# Fitting a nanobody to a bacterial epimerase/dehydratase

The site on this target, an NAD-dependent epimerase/dehydratase family protein from Bacilli, posed a problem of mixed chemistry. Greasy side chains lay among charged ones, and a binder had to cover the former without stranding polar groups away from water. Nothing was measured in the lab: all structures were computed, and each effect was judged from the predicted interface.

Target sequence: MKNILITGTNSYSRNSLSSWLTRYPDDYSIDTISLRDNAWKAKDFSYYDVVFHVAGIAHVSSDPNMEEEYYRVNRDLTIETAEKAKRDGAEQFIFMTVL

Starting nanobody: QVQLQESGGGLVQAGGSLRLSCAASGSTSSINLMGWYRQAPGKEREFVAGIFLNGRTNYADSVKGRFTISRDNAKNTVYLQMNSLKPEDTAVYYCAVNTIMVNIFKRPEESDFNYWGQGTQVTVSS

Structure prediction before any mutation:
Amino acid sequence: MKNILITGTNSYSRNSLSSWLTRYPDDYSIDTISLRDNAWKAKDFSYYDVVFHVAGIAHVSSDPNMEEEYYRVNRDLTIETAEKAKRDGAEQFIFMTVL
Amino acid sequence: QVQLQESGGGLVQAGGSLRLSCAASGSTSSINLMGWYRQAPGKEREFVAGIFLNGRTNYADSVKGRFTISRDNAKNTVYLQMNSLKPEDTAVYYCAVNTIMVNIFKRPEESDFNYWGQGTQVTVSS
Repeated sequence: MKNILITGTNSYSRNSLSSWLTRYPDDYSIDTISLRDNAWKAKDFSYYDVVFHVAGIAHVSSDPNMEEEYYRVNRDLTIETAEKAKRDGAEQFIFMTVL
Repeated sequence: QVQLQESGGGLVQAGGSLRLSCAASGSTSSINLMGWYRQAPGKEREFVAGIFLNGRTNYADSVKGRFTISRDNAKNTVYLQMNSLKPEDTAVYYCAVNTIMVNIFKRPEESDFNYWGQGTQVTVSS
């Protein structure tokens, strides 16, 4: 049994991965948490063996500044989340991009 | 698809320095890991250095303290600063990237890289 936390800002991406993993309920215990607000910073990641961090491709306007800000924010969130997962003792941090 | 273009190779005397660059183009929004490998004539390709999206780096023991890897995420470009070069550093240097899925806590393995450049020659004369 692996305890898995799925992180990310997009609920569709988190829920899609969660649905795929729950096909194997004897192998995985799955929680999800949004990174859109700051609540994840207070969550204790030490229960989890694996943190699955999912990022989506930006579907923003044609404004290059909005697109660049989206990717900058996602890079910063990935870094922050990975550092927290390491501090809290997760065995693995899997970074995955989903379309 | 991702295309990789290495540059910065050449001939240098022992003790000298070179800086390699590798620009990634194409579908670059998902580059999780960038790295450098090298292959000397008659030898197997070997890991030199890797850098994850979060900035964590790994180096082969033979280059620690002499080589520095860095990346510019805005330009999708990875760099290898090579100082205190030795004749045994002579090789073709290949840029490589991972665009699928990677464990950031684990040291890079060659199988993690799914796109490779054509290579740039580095020759260090004694």

Numbering runs sequentially along each chain, not by an antibody scheme, and residues are the nanobody's unless marked as the target's. Each variant was made from, and compared with, the best design so far.

## CDR2 and CDR3

The starting design could not be placed on the target with confidence, so its residues had no reliable contacts. The first variant changed Leu53 to Val in CDR2 and Val102 to Phe in CDR3. Predicted binding was weaker, and with the placement still uncertain, no structural reason could be given.

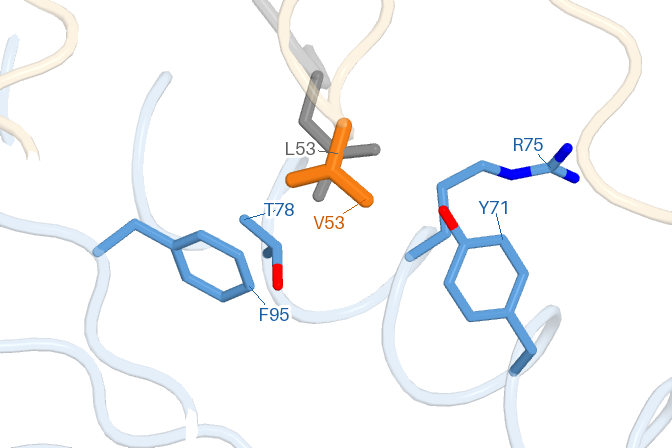
Leu53 to Val near target Tyr71, Arg75, Thr78 and Phe95, with the old side chain gray, the new one orange and target residues blue. These views use one predicted model apiece and draw its polar contacts as dashes; some don't hold up in repeat predictions, and the text doesn't count them.

Leu53 to Tyr was then paired with Asn103 to His. This too was a predicted loss, again without a trustworthy pose to explain it.

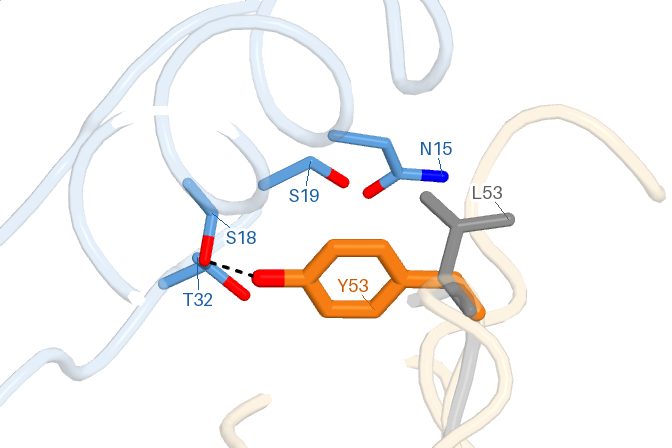
Leu53 to Tyr, with the old binder laid onto the new pose, near target Asn15, Ser18, Ser19 and Thr32.

Ile104 to Phe, in CDR3, was tried alone. It was predicted to be beneficial and was carried forward. A defined pose emerged, with the ring against target Thr78, Ala82, Phe93 and Phe95 and the backbone hydrogen-bonded to that of target Phe93. The ring probably anchored the loop by filling a hydrophobic patch between helix and strand.

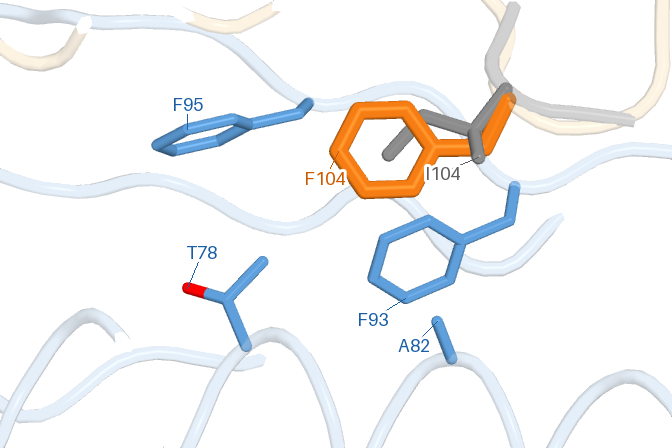
Ile104 to Phe beside target Thr78, Ala82, Phe93 and Phe95.

Phe104 to Val put a small, branched side chain on that same patch. Predicted binding was much weaker and the pose became uncertain, presumably because valine could not span the gap.

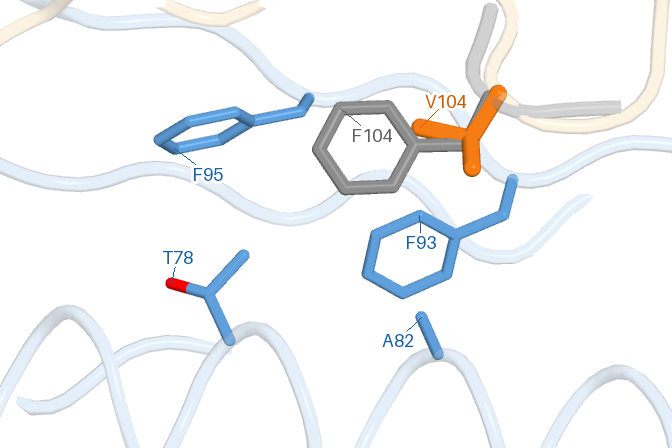
Phe104 to Val beside target Thr78, Ala82, Phe93 and Phe95.

Phe104 to Trp came with Asn32 to Val, at a CDR1 residue that lay against target Phe95. The variant was expected to be a weaker binder. It had no dependable pose, and neither mutation could be singled out.

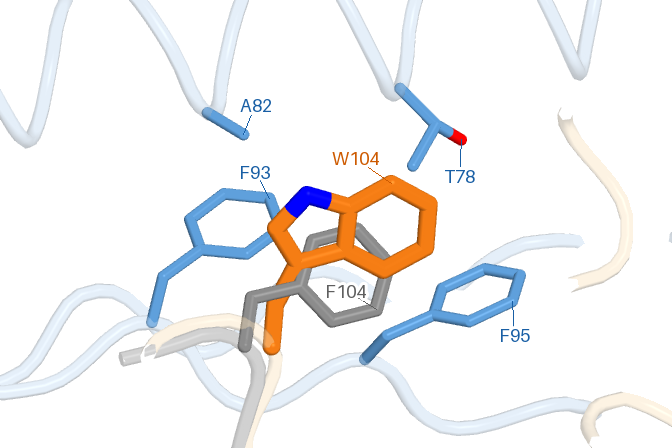
Phe104 to Trp beside target Thr78, Ala82, Phe93 and Phe95.

Met101 to Val and Val102 to Ile were made together. Met101 had covered target Ile94 and Met96, while Val102 paired its backbone with that of target Phe95. The result was a predicted loss. Ile102 kept the pairing, but Val101 no longer reached target Ile94, suggesting that length mattered at 101.

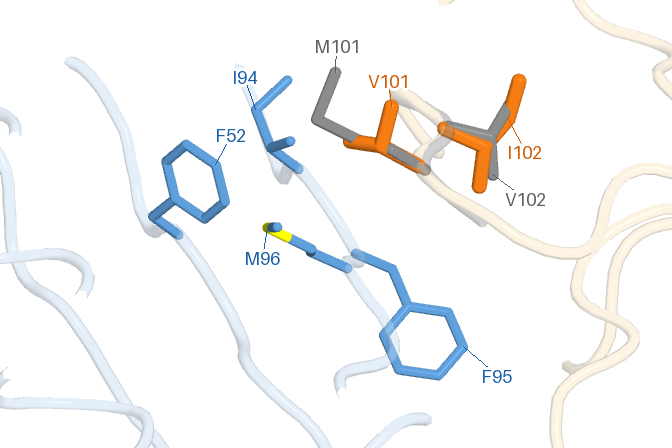
Met101 to Val and Val102 to Ile along target Phe52, Ile94, Phe95 and Met96.

## CDR1 and the ends of the paired strand

Ser30, which touched target Phe95, went to Tyr, and Ile100, backbone-bonded to target Thr97, went to Leu. Predicted binding was much stronger, and both mutations were kept. Tyr30 contacted target Ala55, Tyr71, Asn74, Arg75, Phe95 and Thr97 and hydrogen-bonded to the backbone of target Gly56. Leu100 retained its backbone bond, and Asn54 gained a hydrogen bond to target Glu83. A ring filling space that serine left empty was the likeliest explanation, though it was not tested alone.

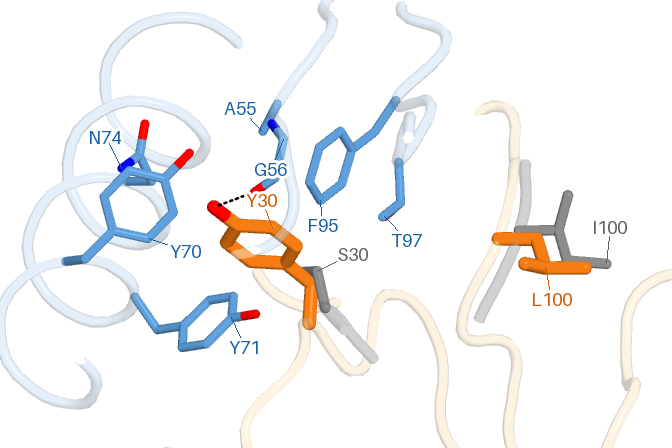
Ser30 to Tyr and Ile100 to Leu, with target Ala55, Gly56, Tyr71, Asn74, Phe95 and Thr97.

Next came Asn54 to His and Phe105 to Tyr. Besides its new bond, Asn54 touched target Ile79, while Phe105 rested on target Ala85, Lys86, Glu91, Gln92 and Phe93. The pair was predicted to be deleterious. Tyr105 hydrogen-bonded to the backbone of target Ala82 and Lys86 but left Ala85. His54 made no bond to target Glu83, and Asn103 lost one to the backbone of target Phe93. The new bonds apparently did not repay those losses.

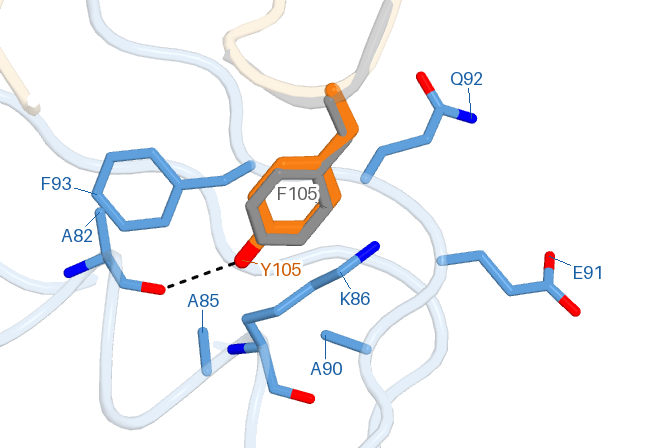
Phe105 to Tyr among target Ala82, Ala85, Lys86, Glu91, Gln92 and Phe93.

Leu100 to Ser and Phe105 to Arg altered both ends of the CDR3 stretch running from target Thr97 to Glu91. A large predicted loss followed. Ser100 kept the backbone pairing, and Arg105 bonded to the backbone of target Ala90 and Glu91, but among the ring's packing contacts only target Gln92 remained. Met101 also left target Phe52, and Asn54 and Asn103 lost hydrogen bonds. Polar contacts seemed a poor substitute for hydrophobic cover.

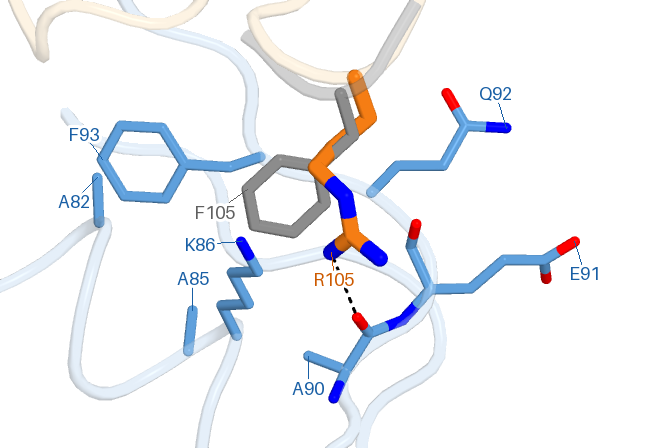
Phe105 to Arg among target Ala85, Lys86, Ala90, Glu91, Gln92 and Phe93.

Thr28, in CDR1 and without a steady contact, went to Asn, while Phe104 on the helix–strand patch reverted to Ile. Predicted binding was weaker. Asn28 made a backbone hydrogen bond to target Tyr71, but Ile104 held only the strand, losing target Thr78 and Ala82. Leu53 shifted from target Ile79 to Phe95, consistent with a looser hold on the helix.

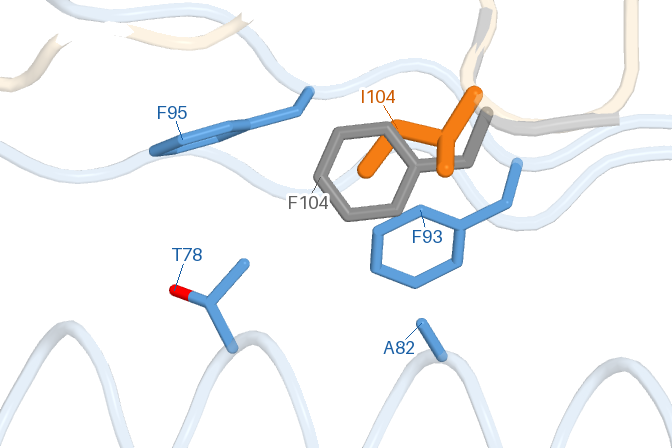
Phe104 to Ile beside target Thr78, Ala82, Phe93 and Phe95.

Asn32 to Trp and Val102 to Phe enlarged residues that met target Phe95, by packing and backbone pairing respectively. The variant was expected to be a much weaker binder. Both rings packed on target Phe95, and Trp32 also reached target Arg75 and Thr78. However, Tyr30 lost target Phe95 and Leu53 lost target Thr78, so the added bulk may have displaced well-seated neighbors.

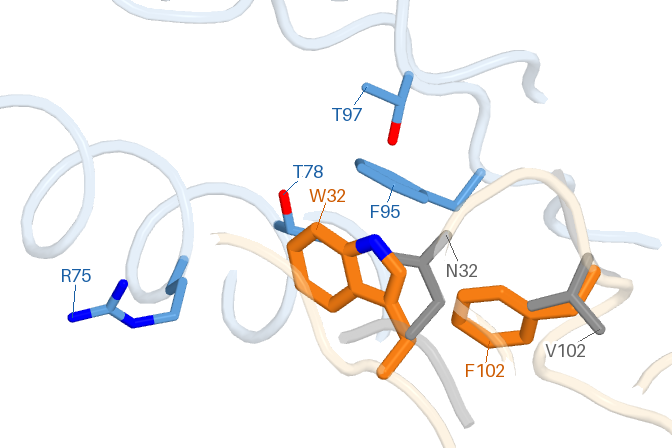
Asn32 to Trp and Val102 to Phe around target Arg75, Thr78, Phe95 and Thr97.

Tyr30, seated between target Tyr71 and Phe95 among others, went to His. With it came Asn103 to Asp, at a residue that touched target Gln92 and Ile94 and hydrogen-bonded to Gln92 and the Phe93 backbone of the target. This was a predicted gain and became the best design so far. His30 kept tyrosine's contacts except target Arg75, and Asp103 kept all of asparagine's. Thr99 and Leu100 gained backbone hydrogen bonds to target Thr97, perhaps reflecting better seating, though neither mutation could be credited individually.

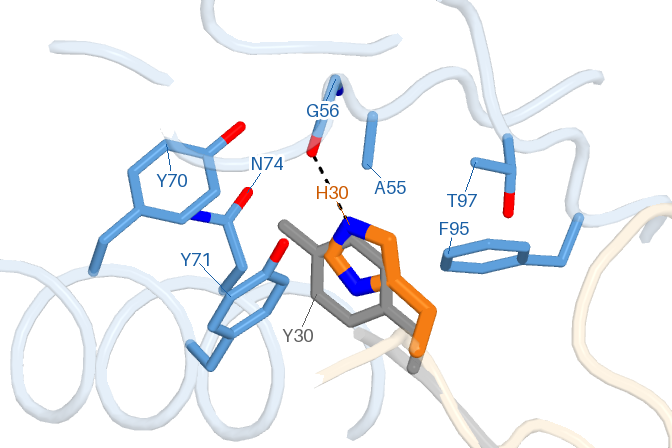
Tyr30 to His among target Ala55, Gly56, Tyr71, Asn74, Phe95 and Thr97.

## Along the target strand and its neighboring helix

Thr28 by now lay against target Glu67 and Tyr71, and Phe105 against target Ala85, Lys86, Ala90, Gln92 and Phe93. Changing Thr28 to Ser and Phe105 to Pro made predicted binding far weaker, and no reliable pose remained. Proline removed the aromatic ring and constrained the backbone, either of which might have unsettled the loop.

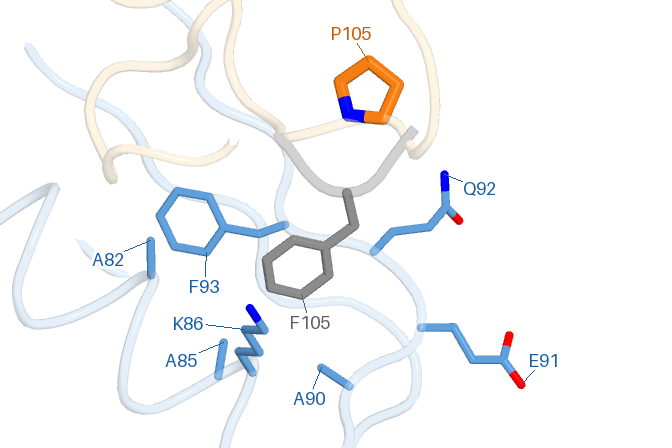
Phe105 to Pro, with the variant laid onto the earlier design's pose, near target Ala85, Lys86, Ala90, Gln92 and Phe93.

Asn32 to Phe and Asp103 to Tyr placed rings where small polar residues had met target Phe95 and target Gln92 to Ile94, respectively. The pair was predicted to be strongly deleterious. Crowding was plausible, but the pose was too uncertain to show it.

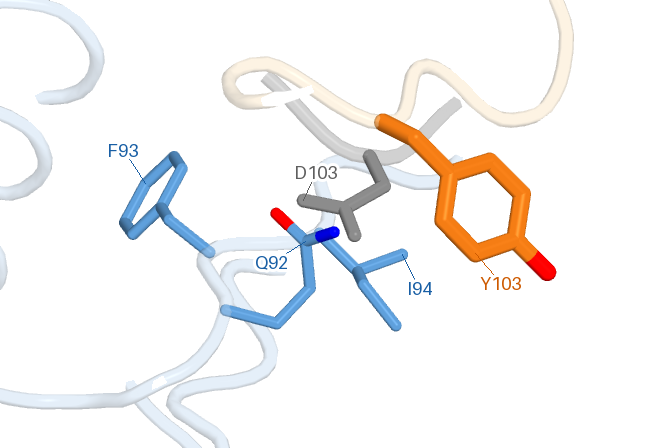
Asp103 to Tyr beside target Gln92, Phe93 and Ile94.

Met101 to Ala, made alone, shortened the side chain covering target Ile94 and Met96. The predicted loss was large. Like valine earlier, alanine touched only target Met96, supporting the idea that this position needed hydrophobic reach.

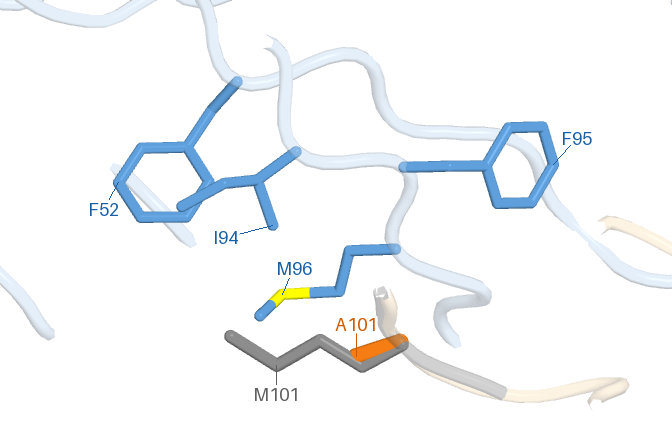
Met101 to Ala near target Phe52, Ile94, Phe95 and Met96.

Phe105 to Trp, also alone, enlarged the ring lying between target Ala85 and Phe93. Predicted binding was weaker. Trp105 picked up target Glu91 but lost target Ala85 and Ala90, and Asp103 lost its bond to the target Phe93 backbone. The indole probably fitted this niche less well and disturbed the adjoining loop.

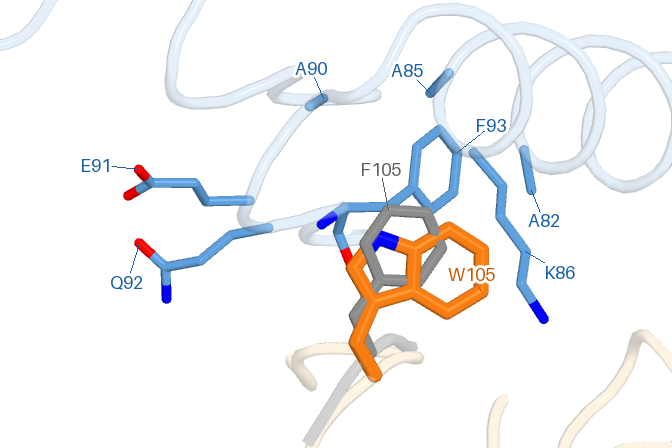
Phe105 to Trp among target Ala85, Lys86, Ala90, Glu91, Gln92 and Phe93.

Asn54, resting on target Ile79, went to Asp, and Phe104, against target Thr78, Phe93 and Phe95, went to Val. This variant was expected to be a far weaker binder. Asp54 still touched target Ile79, but Val104 packed only on target Phe93. Arg56 came close to the like-charged target Lys86, and Thr28, His30 and Leu53 each lost helix contacts. Valine's earlier result made it the likelier cause.

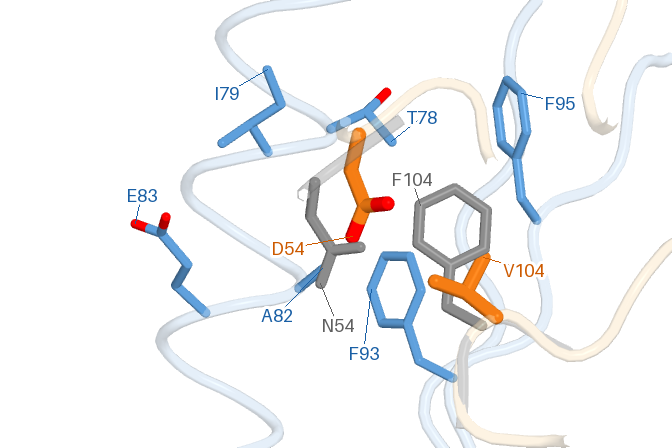
Phe104 to Val and Asn54 to Asp near target Thr78, Ile79, Glu83, Phe93 and Phe95.

Thr28 to Leu, beside target Glu67 and Tyr71, accompanied Asp103 to Ser, at the hydrogen bonds to target Gln92 and Phe93. The outcome was a large predicted loss. Leu28 kept threonine's contacts, whereas Ser103 only grazed the strand, and His30 left target Asn74. Serine was probably too short to hold those bonds.

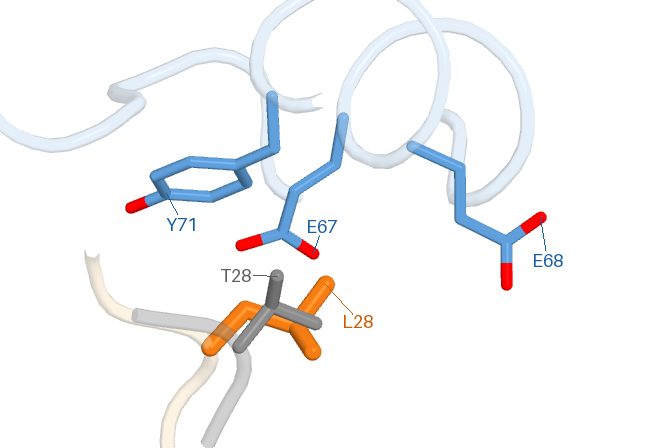
Thr28 to Leu beside target Glu67, Glu68 and Tyr71.

His30 to Met replaced the ring bonded to target Gly56, and Phe104 to Trp enlarged the one between target Thr78 and Phe93. Together they were predicted to be deleterious. Met30 touched only target Tyr71 and Phe95 and made no hydrogen bond. Trp104 added target Ile79 and Ala82, but Leu53 lost target Thr78 and Ile79, suggesting competition for the same helix surface.

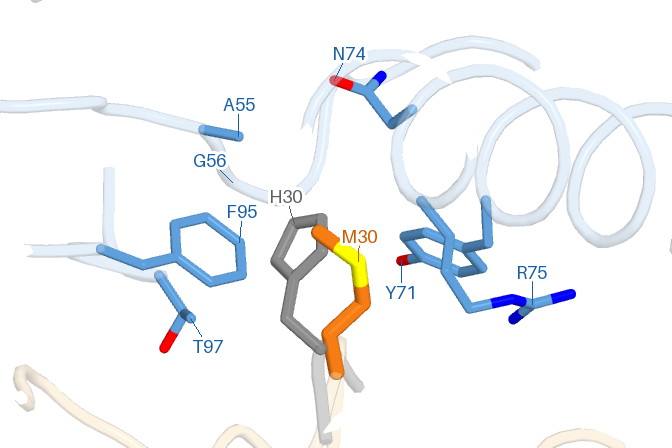
His30 to Met among target Ala55, Gly56, Tyr71, Asn74, Phe95 and Thr97.

## What this target wants

The best design overall carried Ser30 to His, Ile100 to Leu, Asn103 to Asp and Ile104 to Phe. Its interface was confidently modelled, and predicted binding was much stronger than at the start.

Final nanobody: QVQLQESGGGLVQAGGSLRLSCAASGSTSHINLMGWYRQAPGKEREFVAGIFLNGRTNYADSVKGRFTISRDNAKNTVYLQMNSLKPEDTAVYYCAVNTLMVDFFKRPEESDFNYWGQGTQVTVSS

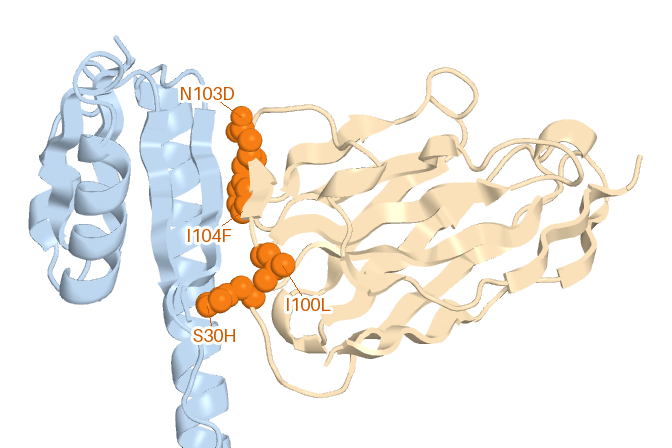
The whole final complex, with the target pale blue, the nanobody pale orange and side chains differing from the start as orange spheres.

The predictions favored a CDR3 that paired like an extra strand, with the backbone of Leu100, Val102 and Phe104 bonded to target Thr97, Phe95 and Phe93. Side chains then had to fit closely: a long hydrophobic one at 101 over target Ile94 and Met96, Asp or Asn at 103 to bond with target Gln92, and phenylalanine at both 104 and 105 between strand and helix. In CDR1 they favored a hydrogen-bonding ring at 30, His or Tyr, reaching target Gly56, while Thr28, Leu53 and Asn54 lay along the target helix.

They disfavored shortening 101 or 104 and enlarging 105. On the less certain evidence of paired mutations, they also disfavored serine at 103, polar residues or proline at 105, tryptophan at 104, and bulky rings at 32, 102 or 103. New contacts tended to be a poor trade when they displaced ones the neighboring residues already made.